# Tuning a minibinder against YPT35

The target was the endosomal/vacuolar adapter protein YPT35 from leotiomyceta, possibly just one domain of it, and the starting design was a 93-residue minibinder.

Target: GAGAYVVWRCAVGLLGSGAGGAEVEMAKRYSEFDALHIALVRAFPHAVAMIPALPRKSLVSRFRPHFLESRRAGLQHFLSCVLLNPEFAASPILKDFVFS

Starting design: MSEDTKELFFERLEKLLKDMEKKKKKLSAEELPKISKKHKKLKEVAEKFAKKAKKKGIPPEHVLVIGLFKDDDGEFYIHGISVQAEVVDDEDE

The two are predicted to dock like this:
């Protein structure tokens, strides 16, 4: 409907045998992922090849199950690659994204 | 409490990345419990991770295991990620 929108709930967790794992949960709009992608490209132009493309933008198909699954998988891939790159993971850009 | 959890997460992530010199095989949470029986401790950690995801209502196919690692105390831990779509009705205009 005209008032509905999609929020991408992300959970990133480390589960260990110690006092418990560290886990972060965040809720992000697609536009926030787009802003993160732009910020990373701007800050690390030498590493652009290491930054995955975001899933395609689309207003027409925004609630269709196939579109949502394709976007879910693409956002998961993007986030996993960025978190596992030491240069990006150490950056305040990624920390600000996760903490906001 | 949330800020302390996020700081601990990044401290552990930075340590994990220092220990990672090579790519790790990514697995879905559905595949993780099928790891070889000869690695009993790894199986136990994987089962705890899968149970935690299930308690949160996260489909196993929507959970990506990014890495399986060993800490300084010799204990195994898992780094995983899930992304879920939530359709939100805009009721607070």
């Amino acid at each position: 409907g005209a008032g509905a929108y999609v929020v991408w709930r992300c959970a990133v967790g480390l589960l260990g045998s110690g006092a418990g794992g560290a886990e972060v949960e965040m809720a992000k709009r697609y536009s926030e992922f787009d802003a993160l992608h732009i910020a990373l490209v701007r800050a690390f132009p030498h590493a652009v090849a290491m930054i995955p493309a975001l899933p395609r933008k689309s207003l027409v198909s925004r609630f269709r199950p196939h579109f949502l699954e394709s976007r879910r998988a693409g956002l998961q891939h993007f986030l996993s690659c960025v978190l596992l790159n030491p240069e990006f993971a150490a950056s305040p850009i990624l920390k600000d994204f996760v903490f906001s | 409490m949330s800020e302390d959890t996020k700081e601990l997460f990044f401290e552990r992530l930075e340590k994990l990345l220092k220990d990672m010199e090579k790519k790790k095989k990514k697995l879905s949470a559905e595949e993780l419990p099928k790891i070889s029986k000869k690695h009993k401790k790894l199986k136990e950690v994987a089962e705890k991770f899968a149970k935690k995801a299930k308690k949160k209502g996260i489909p196993p196919e929507h959970v990506l295991v990014i890495g399986l690692f060993k800490d300084d105390d010799g204990e195994f831990y898992i780094h995983g990620i899930s992304v879920q779509a939530e359709v939100v009705d805009d009721e607070d205009e």

The binder's second strand ran alongside a target strand, pairing backbone to backbone at intervals from target Gly3 to Leu15. Its first helix rested on a largely hydrophobic surface including target Val24, Leu84, Val98 and Phe99, while its second helix reached target Leu15, Glu23 and Glu25.

Each candidate was made from the best design so far, the incumbent, and compared with it. However plausible they seem, all structures and binding effects here were computed, not measured.

## 1. K56L and S82A

Binder Lys56, in the second helix, formed salt bridges with target Glu23 and Glu25. Ser82, in the pairing strand, shared backbone hydrogen bonding with target Ala11.

The pair was classified as enhancing predicted affinity and became the incumbent. Leu56 packed against target Glu25, and Ala82 kept the backbone pairing. Those salt bridges were evidently dispensable, though neither mutation could be credited alone.

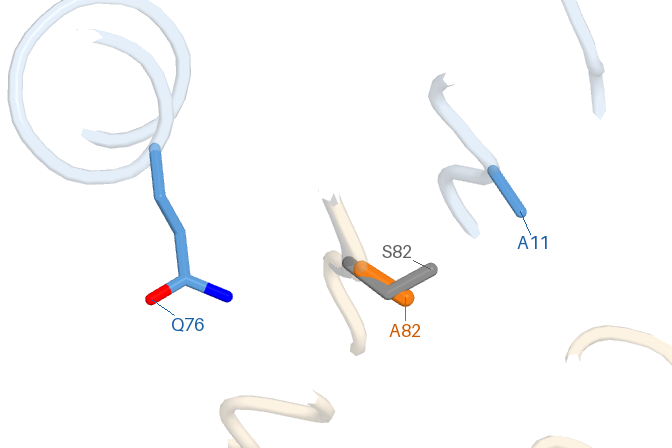
S82A near target Ala11 and Gln76, with the old side chain gray, the new one orange and target residues blue. These views use one predicted model apiece and draw its polar contacts as dashes; the text follows the consensus of the predictions, so the two can differ.

## 2. A46I and A82S

Ala46, in the binder's second helix, had no lasting target contact, and Ala82 paired with target Ala11.

With both mutations, the binder was predicted to fall far short of the incumbent. Ile46 made no lasting contact either, and Ser82 kept the pairing, so their contacts explained little. Isoleucine may have crowded the binder's fold, or position 82 may prefer a nonpolar side chain.

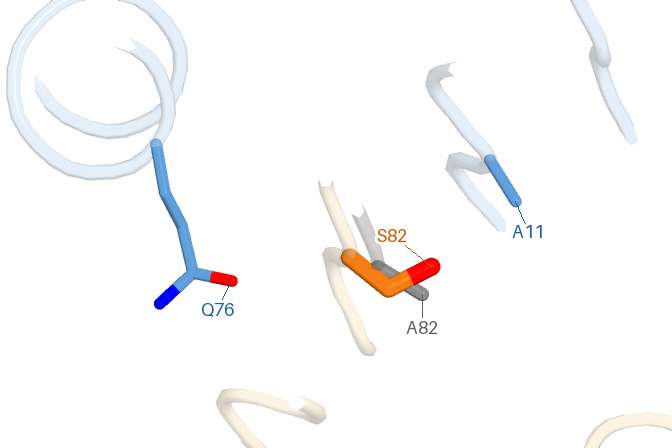
A82S beside target Ala11 and Gln76.

## 3. L16W

Leu16, in the binder's first helix, only grazed target Leu14.

For this variant, the modelled interface bound worse, and it was dropped. Trp16 packed against target Leu14 and Leu84, so added contact did not guarantee improvement. The large indole may have fitted awkwardly.

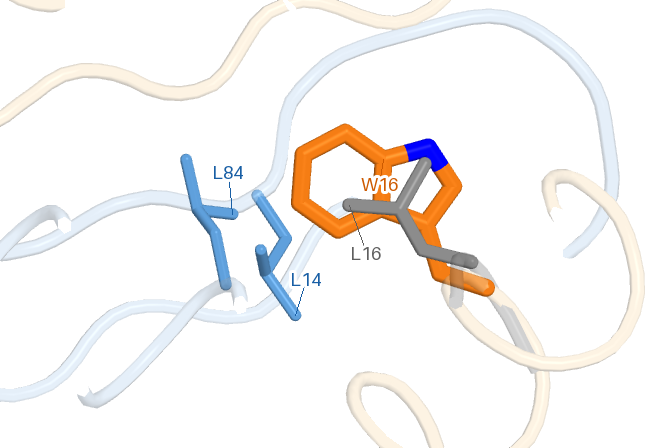
L16W with target Leu14 and Leu84.

## 4. F49I and L64Q

Phe49, in the second helix, covered target Ala11, Val12, Gly13 and Leu15. Leu64, in the binder's first strand, lay against target Gln76.

This candidate brought a large loss in predicted affinity and was set aside. Gln64 hydrogen-bonded to target Gln76, but Ile49 retained only target Leu15. A flat ring probably covered the target strand better than a branched chain, although the two effects were not separated.

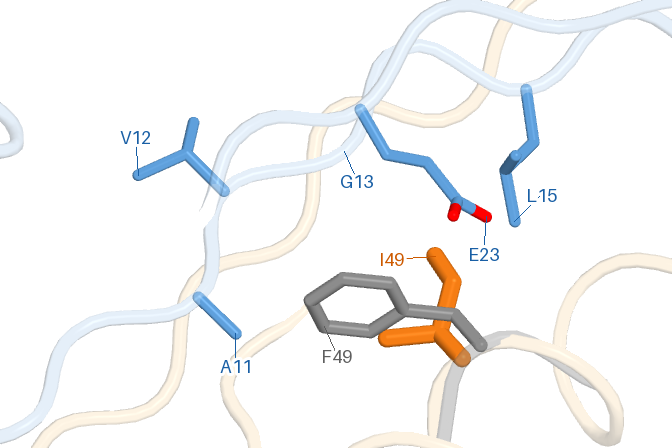
F49I with target Ala11, Val12, Gly13, Leu15 and Glu23.

## 5. E3P and E86Y

Glu3, near the binder's N-terminus, brushed target Phe99. Glu86, in the pairing strand, bonded to the backbone of target Val7 and formed a salt bridge with target Arg9.

Under these mutations, predicted affinity hardly moved, and the incumbent stayed. Pro3 remained peripheral, while Tyr86 kept the backbone bond without the salt bridge, suggesting that this charge pair contributed little.

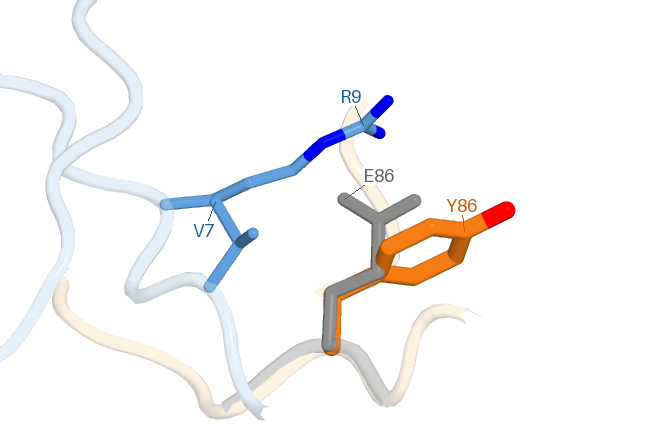
E86Y beside target Val7 and Arg9.

## 6. V83Y

Val83, in the pairing strand, nestled against target Cys10, Arg72 and Gln76.

The change hurt predicted binding badly and was discarded. Tyr83 additionally reached target Leu75 and Leu79, but binder His62 lost its hydrogen bond to target Glu69. The site probably had too little room for a ring without disturbing its neighbours.

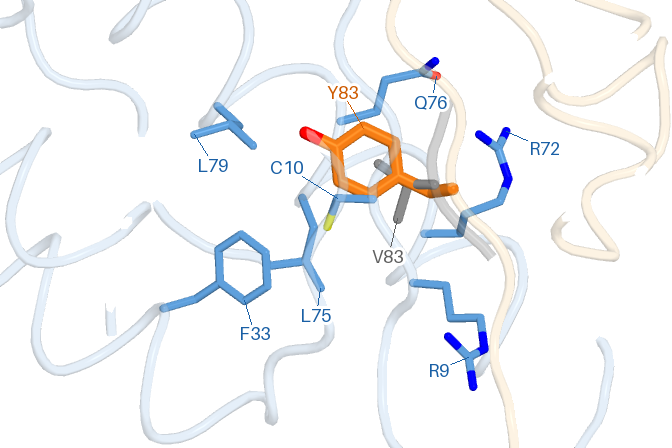
V83Y among target Cys10, Arg72, Leu75, Gln76 and Leu79.

## 7. L64K

Binder Leu64 again started out against target Gln76.

This mutation was classed as affinity-enhancing in the prediction and joined the incumbent. Lys64 scarcely touched target Gln76, so direct contacts did not explain the gain. Lysine may have suited a partly exposed position or improved the overall electrostatics.

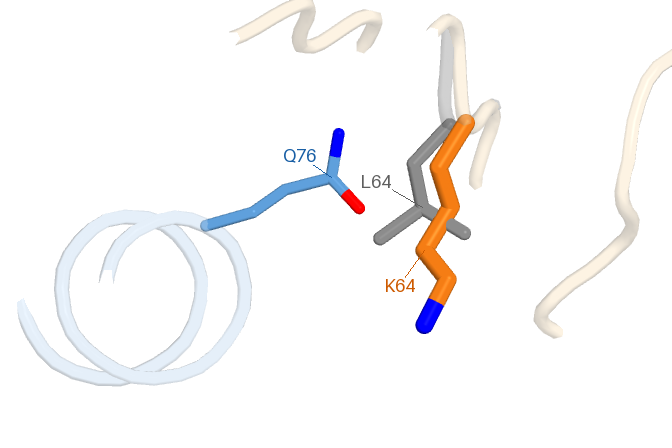
L64K next to target Gln76.

## 8. F76M, I81Y and A85F

All three positions lay in the pairing strand. Binder Phe76 packed and backbone-paired with target Ser17, Ile81 touched target Val12, Gln76, Leu79 and Ser80, and Ala85 met target Trp8.

Carrying this trio, the binder was expected to trail the incumbent by a wide margin. Met76 lost the pairing, while Tyr81 added target Leu83 and a hydrogen bond to the backbone of target Ser80. Phe85 added target Leu68. Two new rings may have overfilled the interface, but no single cause was isolated.

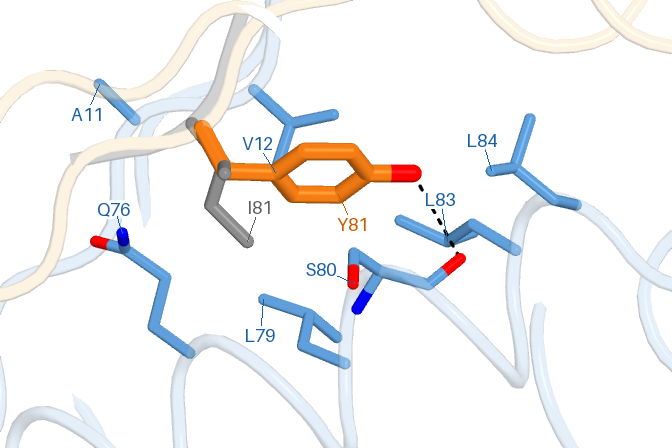
I81Y with target Val12, Gln76, Leu79, Ser80 and Leu83.

## 9. E7Q, F10Q and H79G

In the first helix, Glu7 touched target Phe99, and Phe10 sat among target Leu94, Lys95, Val98 and Phe99. Strand residue His79 hydrogen-bonded to target Ser80 and leaned on target Leu84.

This variant's interface was predicted to bind worse, and it was not kept. Gln7 lost steady contact, Gln10 held only target Lys95 and Phe99, and Gly79 merely skimmed target Gly13 and Leu14. Reduced hydrophobic burial was a likely cause.

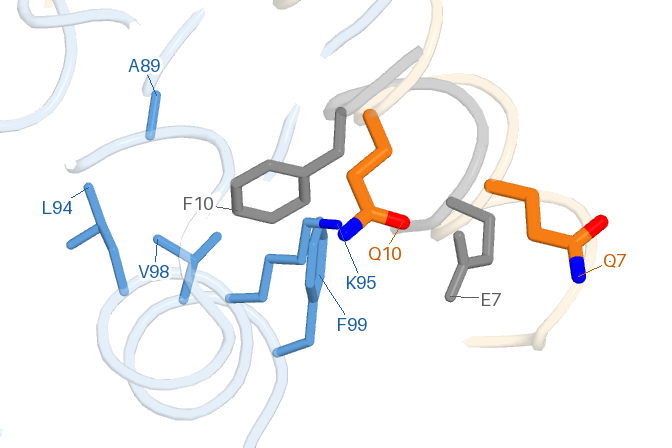
F10Q and E7Q near target Leu94, Lys95, Val98 and Phe99.

## 10. F9Y, F76S and E86R

Phe9, in the first helix, contacted target Val12, Leu14 and Ala22 through Val24. Binder Phe76 paired with target Ser17, and Glu86 formed its salt bridge with target Arg9.

The result was predicted parity, leaving the incumbent in place. Tyr9 still covered target Val12, Leu14 and Val24, Ser76 lost its pairing, and Arg86 kept its backbone bond despite facing a like charge. All three substitutions seemed tolerable, unless their effects cancelled.

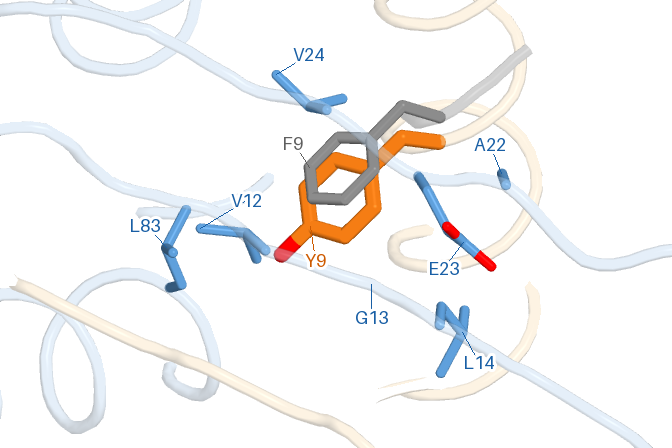
F9Y with target Val12, Gly13, Leu14, Ala22, Glu23 and Val24.

## 11. F49L and I58L

Binder Phe49 spanned target Ala11 to Gly13 plus Leu15, and loop residue Ile58 touched target Arg9.

Under this pair, predicted affinity dropped steeply, and the candidate was rejected. Leu49 reached only target Leu15, and Leu58 had no steady contact. As with isoleucine at 49, hydrophobicity alone apparently could not replace the ring, though I58L may have contributed.

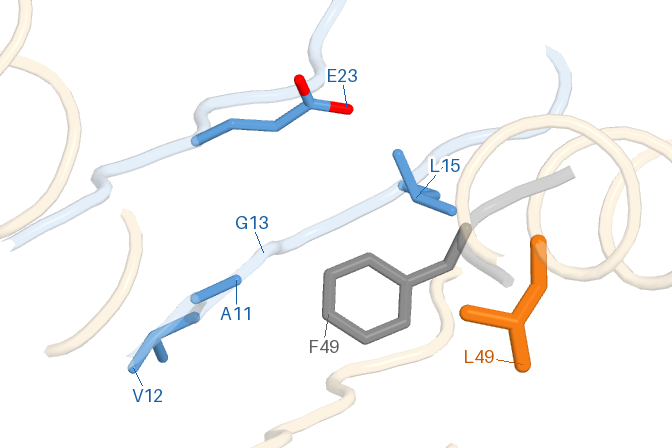
F49L with target Ala11, Val12, Gly13, Leu15 and Glu23.

## 12. K64E and A82E

Binder Lys64 grazed target Gln76, while Ala82 paired with target Ala11.

These changes did great harm to predicted binding and were dropped. Both glutamates kept the old contacts, but binder Phe49 lost target Ala11 and Val12. Glu82 may have displaced that ring, and the added negative charge may also have been unfavorable.

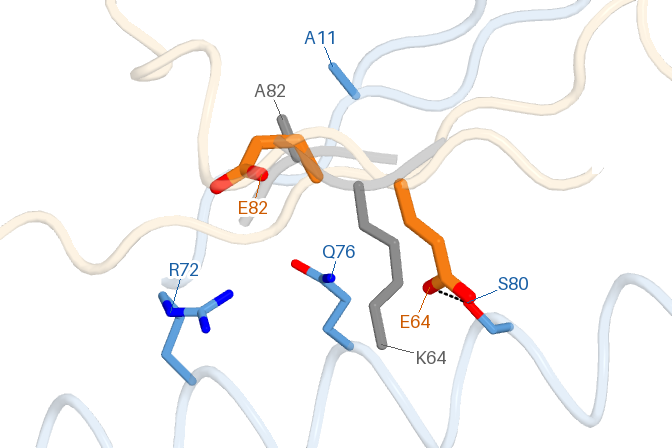
A82E and K64E near target Ala11, Arg72, Gln76 and Ser80.

## 13. V45S, V87F and D90Q

Val45, in the second helix, touched target Leu15. Val87, late in the pairing strand, met target Phe63, and Asp90, in the tail, met target Gly3.

The candidate was classified as neutral for predicted affinity and was not adopted. Ser45 hydrogen-bonded to the backbone of target Gly16, Phe87 added target Val6 and Leu68, and Gln90 added target Tyr5. Extra contacts at these edges seemed to offer little net benefit.

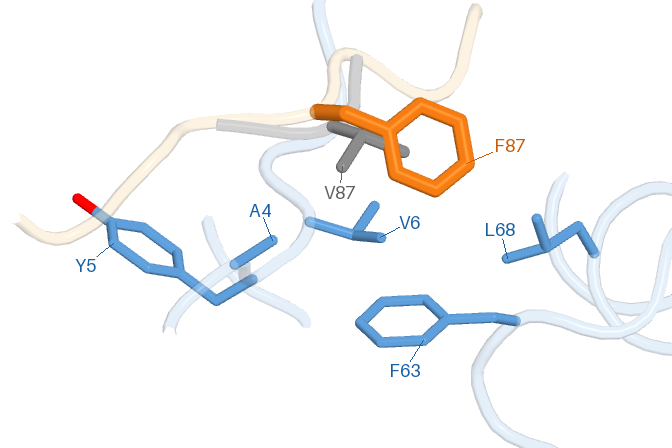
V87F among target Tyr5, Val6, Phe63 and Leu68.

## 14. H79L and D90E

Binder His79 hydrogen-bonded to target Ser80 and touched target Leu84, while Asp90 rested on target Gly3.

With both included, the binder was predicted to outbind the incumbent, which it replaced. Binder Leu79 packed against target Leu14 and Leu84, and Glu90 made a backbone bond with target Gly3. A leucine between leucines plausibly outweighed the lost polar bond, though the longer pairing could also have helped.

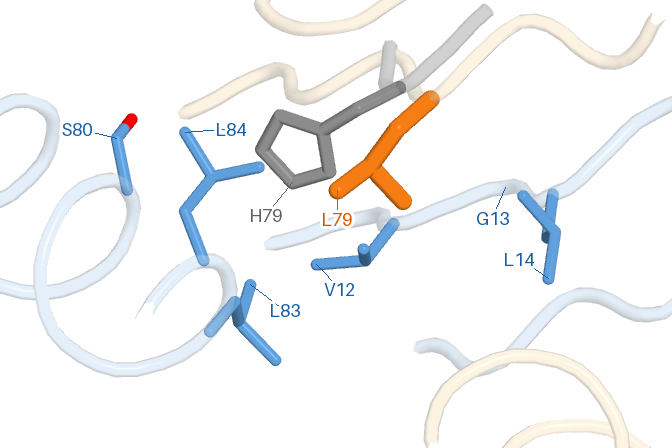
H79L near target Leu14, Ser80, Leu83 and Leu84.

## 15. E3V, L16F and E90T

Binder Glu3 brushed target Phe99, Leu16 now packed on target Leu14, and Glu90 paired with target Gly3.

This variant's modelled interface bound better, and all three mutations were carried forward. Val3 stayed marginal, Phe16 kept target Leu14, and Thr90 retained the pairing while packing against target Tyr5. Threonine suits extended strands, and phenylalanine may have fitted where the larger tryptophan had not, but the credit could not be divided.

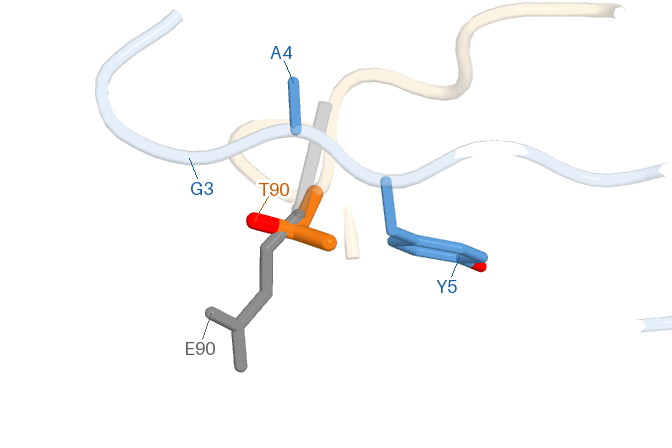
E90T beside target Gly3, Ala4 and Tyr5.

## 16. G80F and I81V

In the pairing strand, Gly80 bonded to the backbone of target Gly13, and Ile81 touched target Gln76 and Leu79.

The pair gave a loss in predicted affinity and was discarded. Phe80 kept the bond and covered target Ala11 to Gly13 and Leu15, while Val81 touched target Val12 and Leu79. The new ring may have competed with binder Phe49 for the same surface.

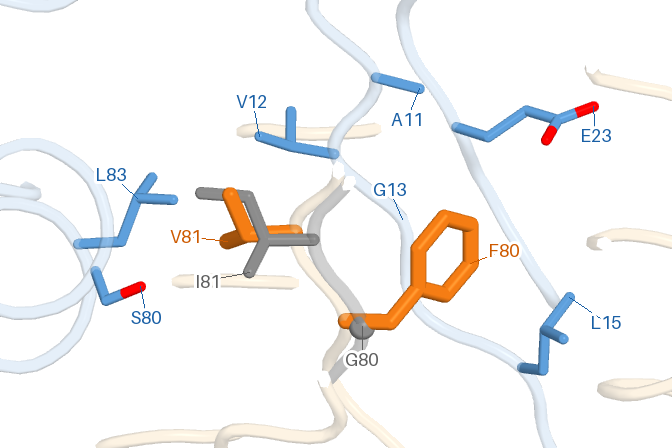
I81V and G80F near target Ala11, Val12, Gly13 and Leu15.

## 17. I58L and I81V

Binder Ile58 lay against target Arg9, and Ile81 against target Gln76 and Leu79.

Under these mutations, computed affinity moved downward, so the incumbent stood. Leu58 added target Ala11, while Val81 packed on target Val12 and made a backbone hydrogen bond to target Gln76, but lost target Leu79. These small shifts did not clearly explain the decline.

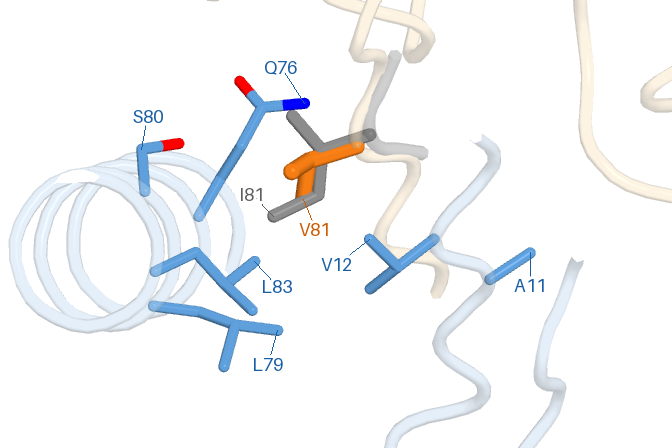
I81V with target Val12, Gln76, Leu79 and Ser80.

## 18. E7Q, F49D and K52M

Binder Glu7 touched target Phe99, and Phe49 covered the target strand. Nearby Lys52 packed on target Leu15 and formed a salt bridge with target Glu23.

The combination severely hurt predicted binding and was rejected. Gln7 kept its contact, Met52 lost the salt bridge, and Asp49 held only target Leu15. Placing a charge over a nonpolar patch was probably costly, and the shrunken footprint echoed both earlier replacements of Phe49.

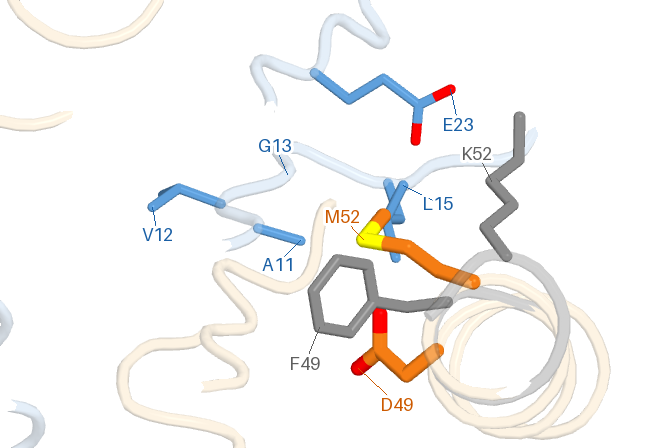
K52M and F49D near target Ala11, Val12, Gly13, Leu15 and Glu23.

## 19. K22L and I81V

Lys22, in the binder's first helix, had no lasting target contact, and Ile81 met target Gln76 and Leu79.

The pair was classed as neutral in predicted affinity and was not kept. Leu22 made no steady contact, and Val81 only brushed its target neighbours. Unless K22L masked a cost, valine was tolerable here, pointing toward G80F and I58L in the earlier declines.

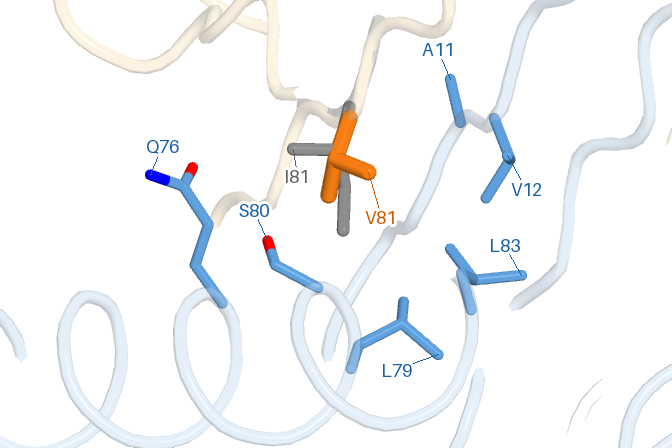
I81V among target Ala11, Val12, Gln76, Leu79, Ser80 and Leu83.

## The resulting design

The best design was candidate 15, which differed from the start by E3V, L16F, K56L, L64K, H79L, S82A and D90T. It was predicted to bind far better than the starting design, with a confidently modelled interface.

Final design: MSVDTKELFFERLEKFLKDMEKKKKKLSAEELPKISKKHKKLKEVAEKFAKKAKKLGIPPEHVKVIGLFKDDDGEFYILGIAVQAEVVDTEDE

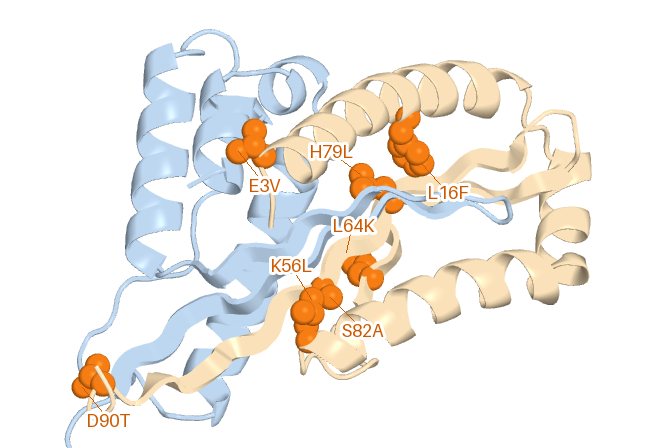
The whole final complex, with the target pale blue, the binder pale orange and side chains that differ from the start as orange spheres.

## What the target wants

The predictions favored a binder strand paired along target Gly3 to Leu15, with compact side chains at its centre: glycine at binder position 80, isoleucine or perhaps valine at 81, alanine at 82 and valine at 83. Around it, they favored Phe49 over the target strand, an aromatic ring at 9, Phe10 against target Val98 and Phe99, and leucine at 79 near target Leu14. Much of this evidence came from combined mutations.

Single mutations supported lysine over leucine at binder position 64 and argued against tryptophan at 16 and tyrosine at 83. The predictions also disfavored candidates that removed the ring at 49, added rings at 80, 81 or 85, or placed glutamates at 64 and 82. The salt bridges from binder positions 56 and 86 appeared expendable, and extra contacts often failed to improve predicted binding.